Scientist: A tryptophan stands out on one strand of the target, an (S)-ureidoglycine aminohydrolase cupin domain-containing protein, and the starting nanobody rests two loops against it.

The target reads: MKVQKLAQPASIKSLEDWGSVAGVPGTDAIQLSGLQTVIPGKEDIDSGIFACTAGSYRRGVKQAEIMHFLEGIGSFTPDGEATLTFKPGDTFFFAANTQGTWVMDTPMRKLYVIFDATAES

The nanobody reads: QGQLVESGGGLVQPGGSLRLSCADAGDIFSYFYYAWYRQAPGKERELVARINSSGYTTYADFVKGRFTISRDNAKSTLYLQMNSLKPEDTAMYYCARSPPYLGDILYWGQGTRVTVSA

Folding the sequences together gives this model.
């Protein structure tokens, strides 16, 4: 199958339990859920739906990432840079090796693609 | 959830083989990512091999051709087949898991010791 449809990702009710991540010191853990998608022939790409509870946590990823927000409001502050706010309909484009702090003012849901854009094919 | 439980380590002569296993009970195994790391005495823990939920694998350069990572989703078990073992492979070997999306957040097992000596 070359083309797969993820219909109405904001409305999908059954997400997998992805556990939790520690919040910033002095805050509650962030509960995680999601649904993976698979691109045949590109199984090294991590894509799907990510959802989490409100709160704050640190994140760093070596790969590049594209994400589109479906639900929730909050912000991301890259280390040493100005804070970027998000709301439903916003899209963030992360360069490789982006580190920073997420703040979810409400529960959040996003579509994401994490990928390695190295020169070697 | 449960612990990651490694087994299959031991003493082996150079050129020998071992198969390491890591059991991770529960219903999360099929969609989580897994890896083997190792730590020799006095050294930092280093990646040996990784496998994602689709079965895509990556190996450290020093391992190329000698070790094979695999997973059996029906048994919730991760494997590392180690062939052509060298004294330099002597280390504590750790199973690790991470959720999708947050693949850099690792949960560690207790480790199993591999000793390669004549």
């Amino acid at each position: 199958m070359k083309v797969q449809k993820l219909a109405q990702p904001a409305s999908i009710k059954s997400l997998e339990d992805w556990g939790s991540v520690a919040g910033v010191p002095g805050t509650d853990a962030i509960q995680l859920s999601g649904l993976q998608t698979v691109i045949p022939g590109k199984e090294d790409i991590d894509s799907g739906i990510f959802a989490c509870t409100a709160g704050s946590y640190r994140r760093g990823v070596k790969q590049a990432e594209i994400m589109h927000f479906l639900e929730g409001i909050g912000s991301f502050t890259p280390d040493g840079e100005a804070t970027l706010t998000f709301k439903p309909g916003d899209t963030f484009f992360f360069a490789a090796n982006t580190q920073g702090t997420w703040v979810m003012d409400t529960p959040m849901r996003k579509l994401y693609v994490i990928f390695d854009a190295t020169a070697e094919s | 959830q449960g612990q990651l439980v490694e087994s299959g380590g031991g003493l082996v002569q150079p050129g020998g083989s071992l198969r390491l296993s890591c059991a991770d009970a529960g219903d999360i195994f099929s969609y989580f990512y897994y890896a083997w790391y190792r730590q020799a005495p006095g050294k930092e823990r280093e990646l040996v091999a990784r496998i994602n939920s689709s079965g895509y694998t990556t190996y450290a350069d020093f391992v190329k051709g000698r070790f094979t990572i695999s997973r059996d989703n029906a048994k919730s078990t991760l494997y590392l087949q180690m062939n052509s073992l060298k004294p330099e492979d002597t280390a504590m070997y750790y199973c690790a898991r991470s959720p999708p999306y947050l693949g850099d957040i690792l949960y560690w097992g207790q480790g199993t010791r591999v000793t390669v000596s004549a």

Numbering each chain sequentially, how do they meet?

Colleague: All structures and outcomes here are computed predictions, with no assay behind them. That tryptophan is the target's Trp18, covered by CDR1 and CDR3. CDR3 also reaches the target's Phe50 and Tyr112, while CDR2 lies beside its acidic Glu43 and Asp44.

Scientist: What does the swap Y31N in CDR1 do?

Colleague: It ranks better and becomes the current lead. Like the tyrosine, the binder's Asn31 touches target Glu16 and hydrogen-bonds to the Asp17 backbone, but it gives up Trp18. Binder Ile28 and Pro99 gain packing while hydrogen bonds disappear elsewhere. A small polar side chain seems sufficient here, though the contacts leave the gain unexplained.

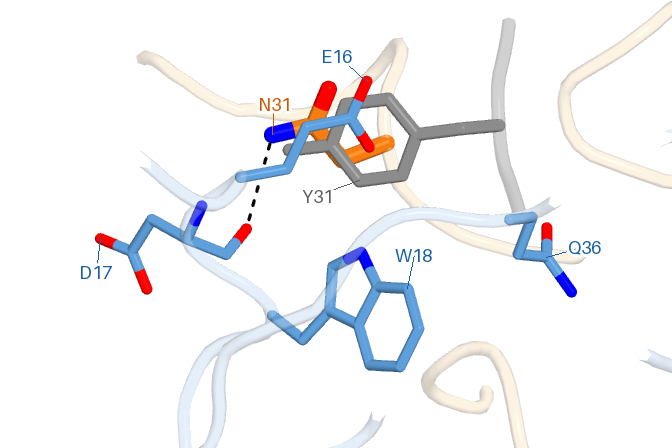
Y31N is shown with the old side chain gray, the new one orange, and target Glu16, Asp17 and Trp18 blue. Each close-up shows one of several predicted models, with close polar atoms joined by dashes; some don't hold up in repeat predictions, and the text doesn't count them.

Scientist: And Y101F with L102I, in CDR3?

Colleague: That trial scores far below the current lead, with no reliable pose. Binder Tyr101 hydrogen-bonds to target Glu65 and Lys110, and binder Leu102 lies against a patch including Val21 and Phe50. Removing the hydroxyl or moving the leucine's branch could each disturb the fit.

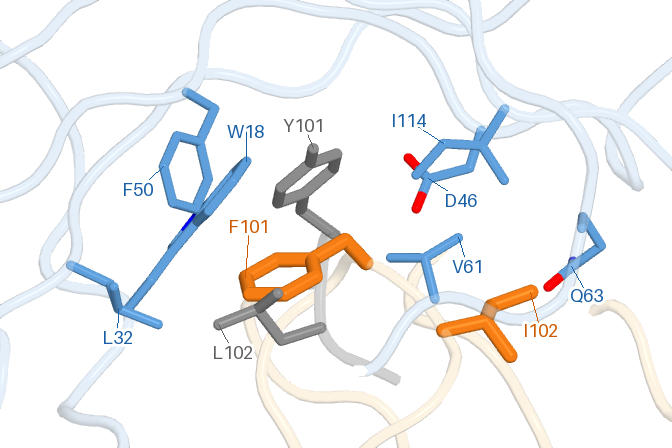
Y101F and L102I appear with target Trp18, Leu32, Asp46 and Phe50.

Scientist: What about Y33F in CDR1 with N52T in CDR2?

Colleague: The pair is expected to enhance affinity, and both carry forward. Binder Phe33 packs against target Gln36 where the tyrosine made a hydrogen bond, and binder Ser53 regains its own bond to Gln36. Binder Tyr56 also recovers contact with target Asp44. Position 52 has no lasting contact either way, but neither swap can be credited alone.

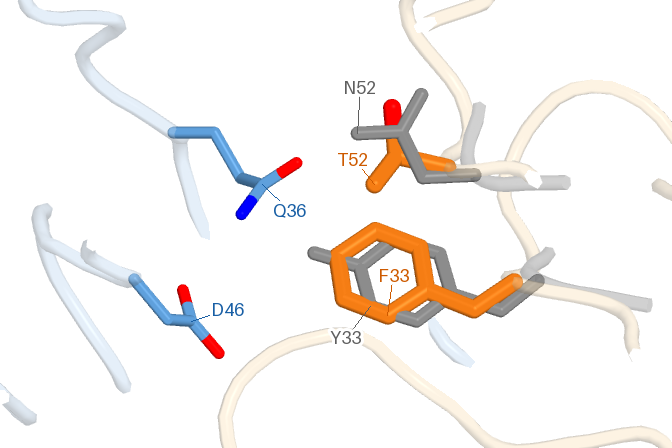
Y33F and N52T are drawn with target Gln36 and Asp46.

Scientist: How do N31R and the CDR3 swap D104I fare?

Colleague: They rank worse. Binder Arg31 only grazes target Glu16 and Asp17, losing the backbone hydrogen bond. Binder Ile104 trades a salt bridge to target Arg59 for hydrophobic packing around Phe50, and the pose shifts. The new packing apparently fails to repay the losses.

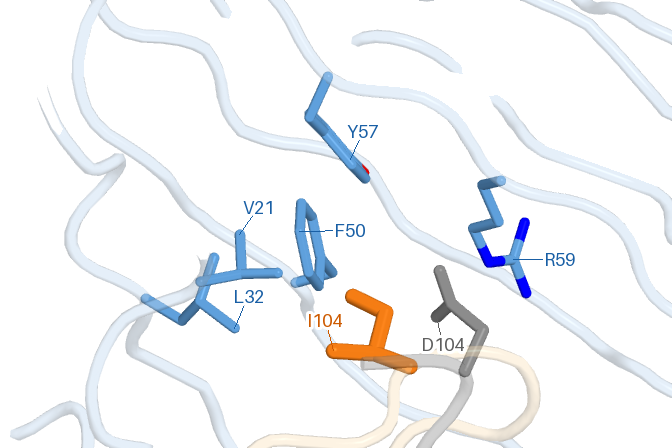
D104I is shown near target Val21, Phe50 and Arg59, with the old binder laid onto the new pose.

Scientist: Y56N in CDR2 with P100V in CDR3?

Colleague: Predicted affinity drops sharply, and no dependable pose emerges. In the current lead, binder Tyr56 lies along target Glu43 and Asp44, while binder Pro100 sits against Trp18 and Gln36. Proline may hold the loop in shape, but the two effects cannot be separated.

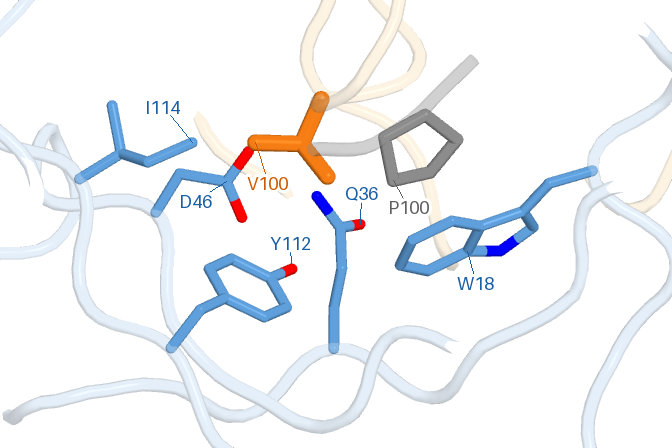
P100V appears beside target Trp18, Gln36 and Asp46.

Scientist: What happens with Y56M and Y101F?

Colleague: They rank far worse, leaving the binder's placement uncertain. Methionine replaces the ring beside the target's acidic loop, and phenylalanine cannot make the side-chain hydrogen bonds to target Glu65 and Lys110. Again Y101F has a companion, so its share is unclear.

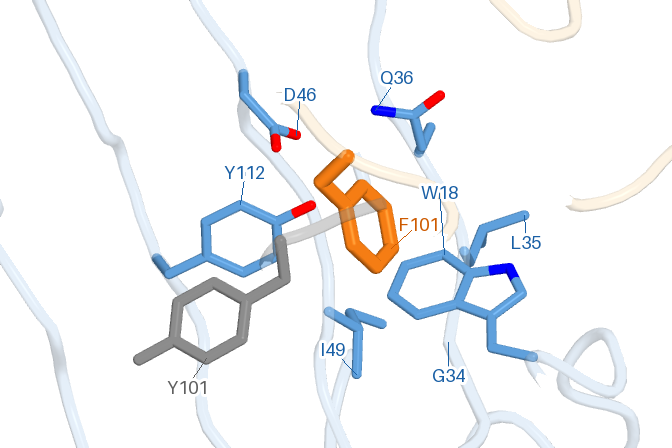
Y101F is laid onto the earlier pose, near target Trp18, Gln36, Asp46 and Tyr112.

Scientist: And Y56V with P100L?

Colleague: This pair also scores far below the current lead, without a trustworthy pose. Valine offers less surface to target Glu43 and Asp44, and leucine brings bulk and backbone freedom beside target Trp18. Either might be responsible.

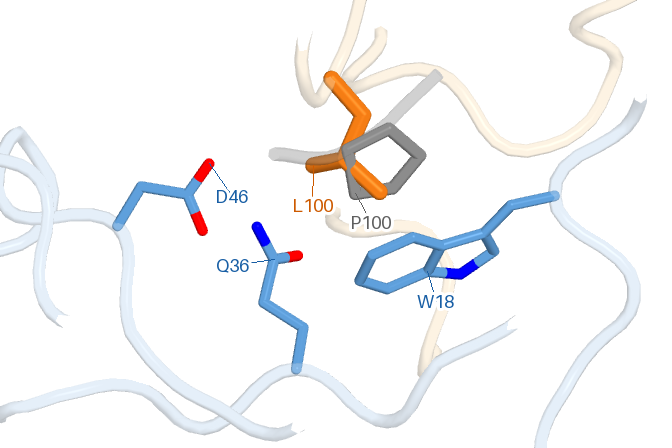
P100L is drawn with target Trp18, Gln36 and Asp46.

Scientist: What of S54D and Y56E, both in CDR2?

Colleague: They are expected to reduce affinity greatly. Binder Asp54 loses the serine's faint touch on target Val38, and Glu56 keeps target Glu43 but loses Asp44. Hydrogen bonds to target Gln36 and Asp46 also vanish. Repulsion is plausible, since both swaps put negative charge near an acidic loop.

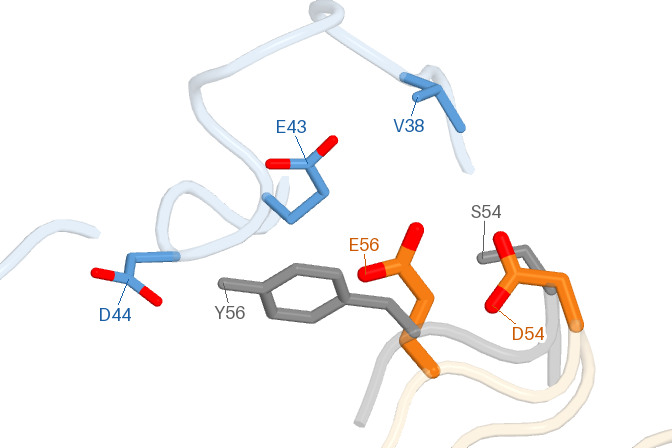
S54D and Y56E appear with target Val38, Glu43 and Asp44.

Scientist: How about F32L in CDR1 with Y101S?

Colleague: That design scores above the current lead and replaces it. Binder Leu32 keeps the contact with target Trp18. Binder Ser101 retains the backbone hydrogen bond to target Asp46 and packing against Phe50 and Tyr112, but releases Arg59, Glu65, Lys110 and Ile114. Binder Asp104 exchanges its Arg59 salt bridge for a backbone-to-backbone bond with target Gly60, while binder Ile28 and Leu102 pick up target Trp18 and Tyr57, respectively. So the tyrosine's hydrogen bonds are dispensable here. The smaller residues may let the loops settle better, though neither is tested alone.

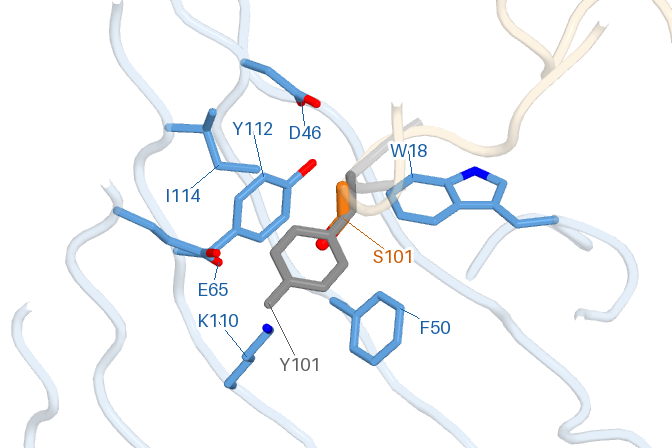
Y101S is shown among target Asp46, Phe50, Glu65, Lys110 and Tyr112.

Scientist: What does P100R do by itself?

Colleague: It ranks far worse. Binder Arg100 still touches target Trp18 and Gln36, and even adds a salt bridge to Glu16 and a hydrogen bond to Gln36. Those contacts do not explain the fall. Proline's rigidity may matter more, which would fit the valine and leucine trials too.

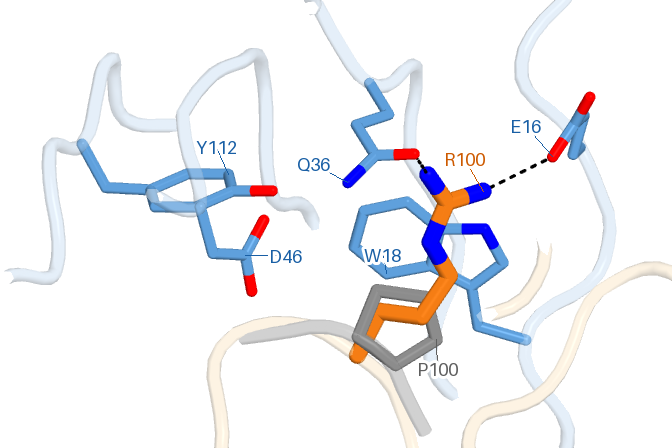
P100R appears with target Glu16, Trp18 and Gln36.

Scientist: And I28Y in CDR1 with S101W?

Colleague: A large reduction in affinity is predicted, with no credible pose. Binder Ile28 rests on target Asp17 and Trp18, and Ser101 on target Phe50 and Tyr112. Bigger rings could crowd either spot, although earlier leads accommodate tyrosine at 101.

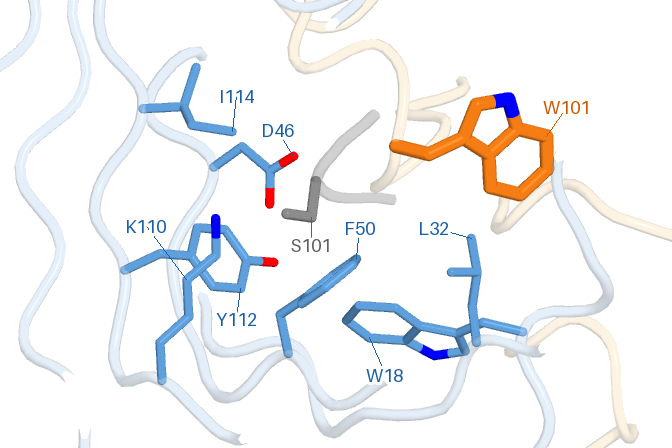
S101W is drawn among target Trp18, Asp46, Phe50 and Tyr112.

Scientist: What about L102R?

Colleague: It scores below the current lead. Binder Leu102 covers the target's Val21, Leu32, Phe50 and Tyr57. Arginine keeps only Tyr57 and adds a hydrogen bond to the target's Arg58 backbone, while binder Asp104 loses its bonds to target Gly60 and Lys62. This hydrophobic patch seems poorly suited to a charged side chain.

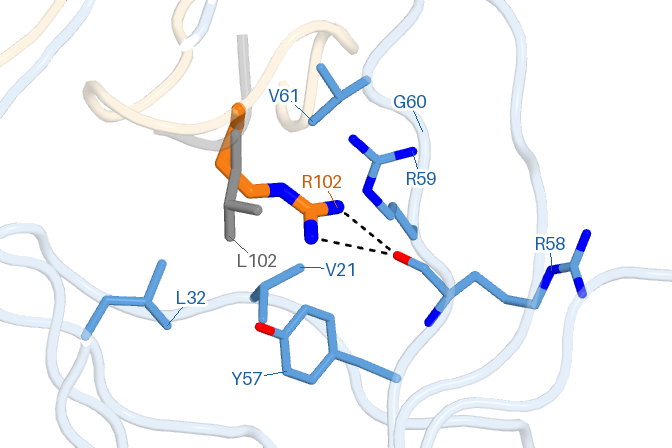
L102R is shown with target Val21, Leu32, Tyr57 and Arg58.

Scientist: How do D104P and I105P fare in CDR3?

Colleague: They rank far worse, and the pose is unresolved. Binder Asp104 bonds to the backbone of target Gly60 and Lys62, and Ile105 touches target Val21 and Gly60. Proline lacks an amide hydrogen and restricts the backbone, so two together may distort this stretch.

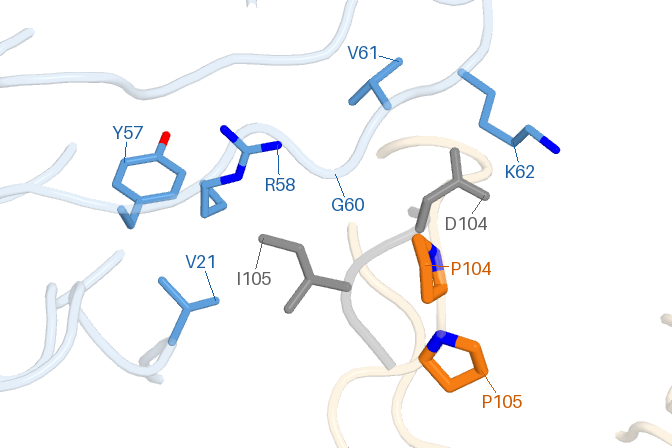
D104P and I105P appear beside target Val21, Gly60, Val61 and Lys62.

Scientist: And S101T?

Colleague: It is expected to reduce affinity greatly. Binder Thr101 keeps the serine's contacts and adds target Trp18. Binder Asp104 gains a salt bridge to target Lys62 but loses that residue's backbone and Val61. The added branch may nudge the loop, but the contacts hardly explain so large a drop.

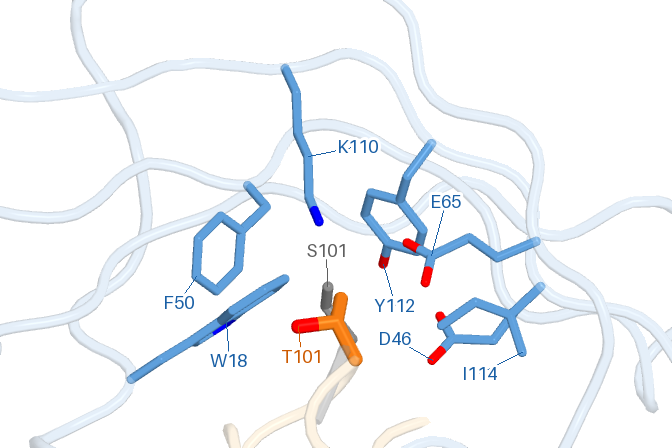
S101T is drawn with target Trp18, Asp46, Phe50 and Tyr112.

Scientist: What comes of P100A with L102K?

Colleague: The pair scores far below the current lead, with no convincing placement. It removes the proline beside target Trp18 and puts charge where leucine meets the patch around target Phe50. Both echo the single arginine swaps, so both may contribute.

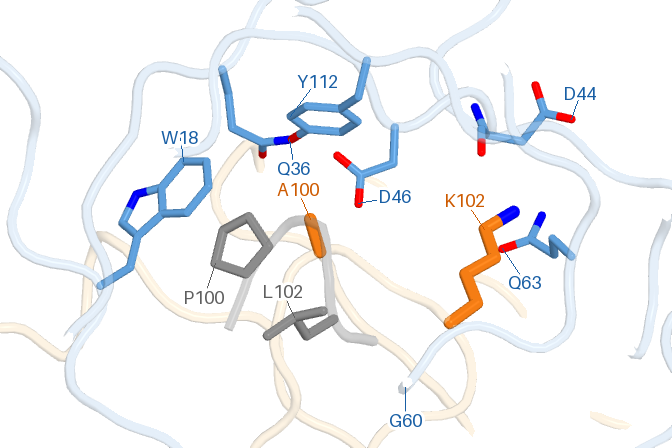
P100A and L102K are laid onto the earlier pose, near target Trp18, Gln36 and Asp46.

Scientist: And I28P with L102I?

Colleague: That trial ranks worse. Binder Pro28 keeps target Asp17 but loses Trp18, and binder Ile102 loses target Val21 while holding the rest of the patch. Binder Asp104 changes contacts as it does with S101T. Thinner packing at either swapped position could account for the result.

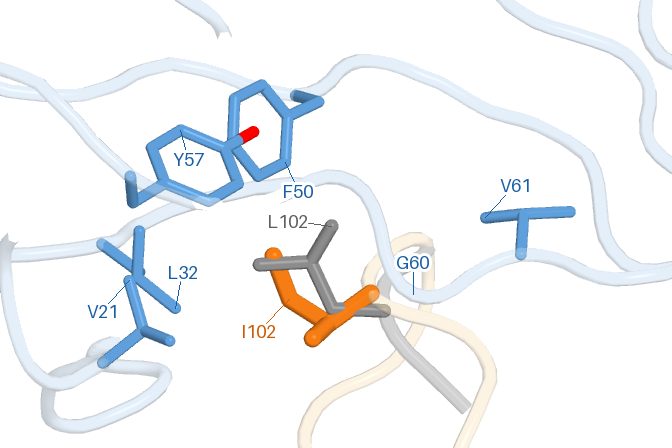
L102I appears with target Val21, Leu32, Phe50 and Tyr57.

Scientist: Which design stands highest overall?

Colleague: The one carrying Y31N, F32L, Y33F, N52T and Y101S. It ranks far better than the start, and its interface is predicted with confidence.

Its sequence is: QGQLVESGGGLVQPGGSLRLSCADAGDIFSNLFYAWYRQAPGKERELVARITSSGYTTYADFVKGRFTISRDNAKSTLYLQMNSLKPEDTAMYYCARSPPSLGDILYWGQGTRVTVSA

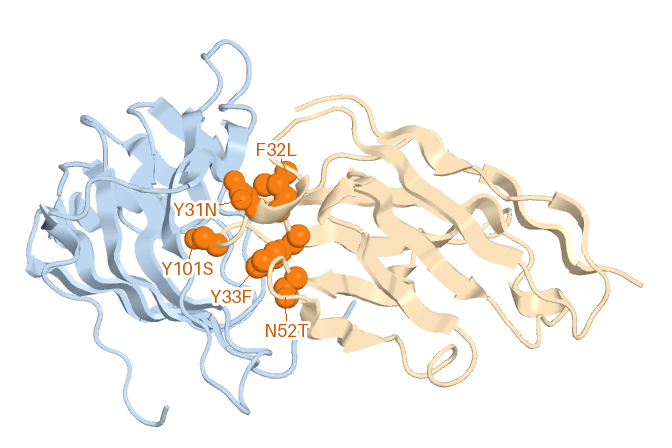
The whole final complex shows the target in pale blue and the binder in pale orange, with side chains that differ from the start as orange spheres.

Scientist: So what does this target want from a binder?

Colleague: The predictions favor a CDR3 with rigid Pro100 against target Trp18 and Gln36, small Ser101 with a backbone bond to target Asp46, and Leu102 across the hydrophobic patch. Binder Asp104 and Ile105 hold the target's loop around Gly60.

In support, they favor hydrophobic binder residues at 28 and 32 on target Trp18, a small polar one at 31, Phe33 and Ser53 at target Gln36, and Tyr56 along the acidic loop, though much of that evidence comes from paired swaps.

They disfavor replacing Pro100, threonine at 101 and positive charge at 102. Paired trials also argue against acidic swaps at 54 and 56, phenylalanine or tryptophan at 101, and prolines at 104 and 105. Extra contacts alone do not ensure higher predicted affinity, and preserving the shape of CDR3 appears to matter more.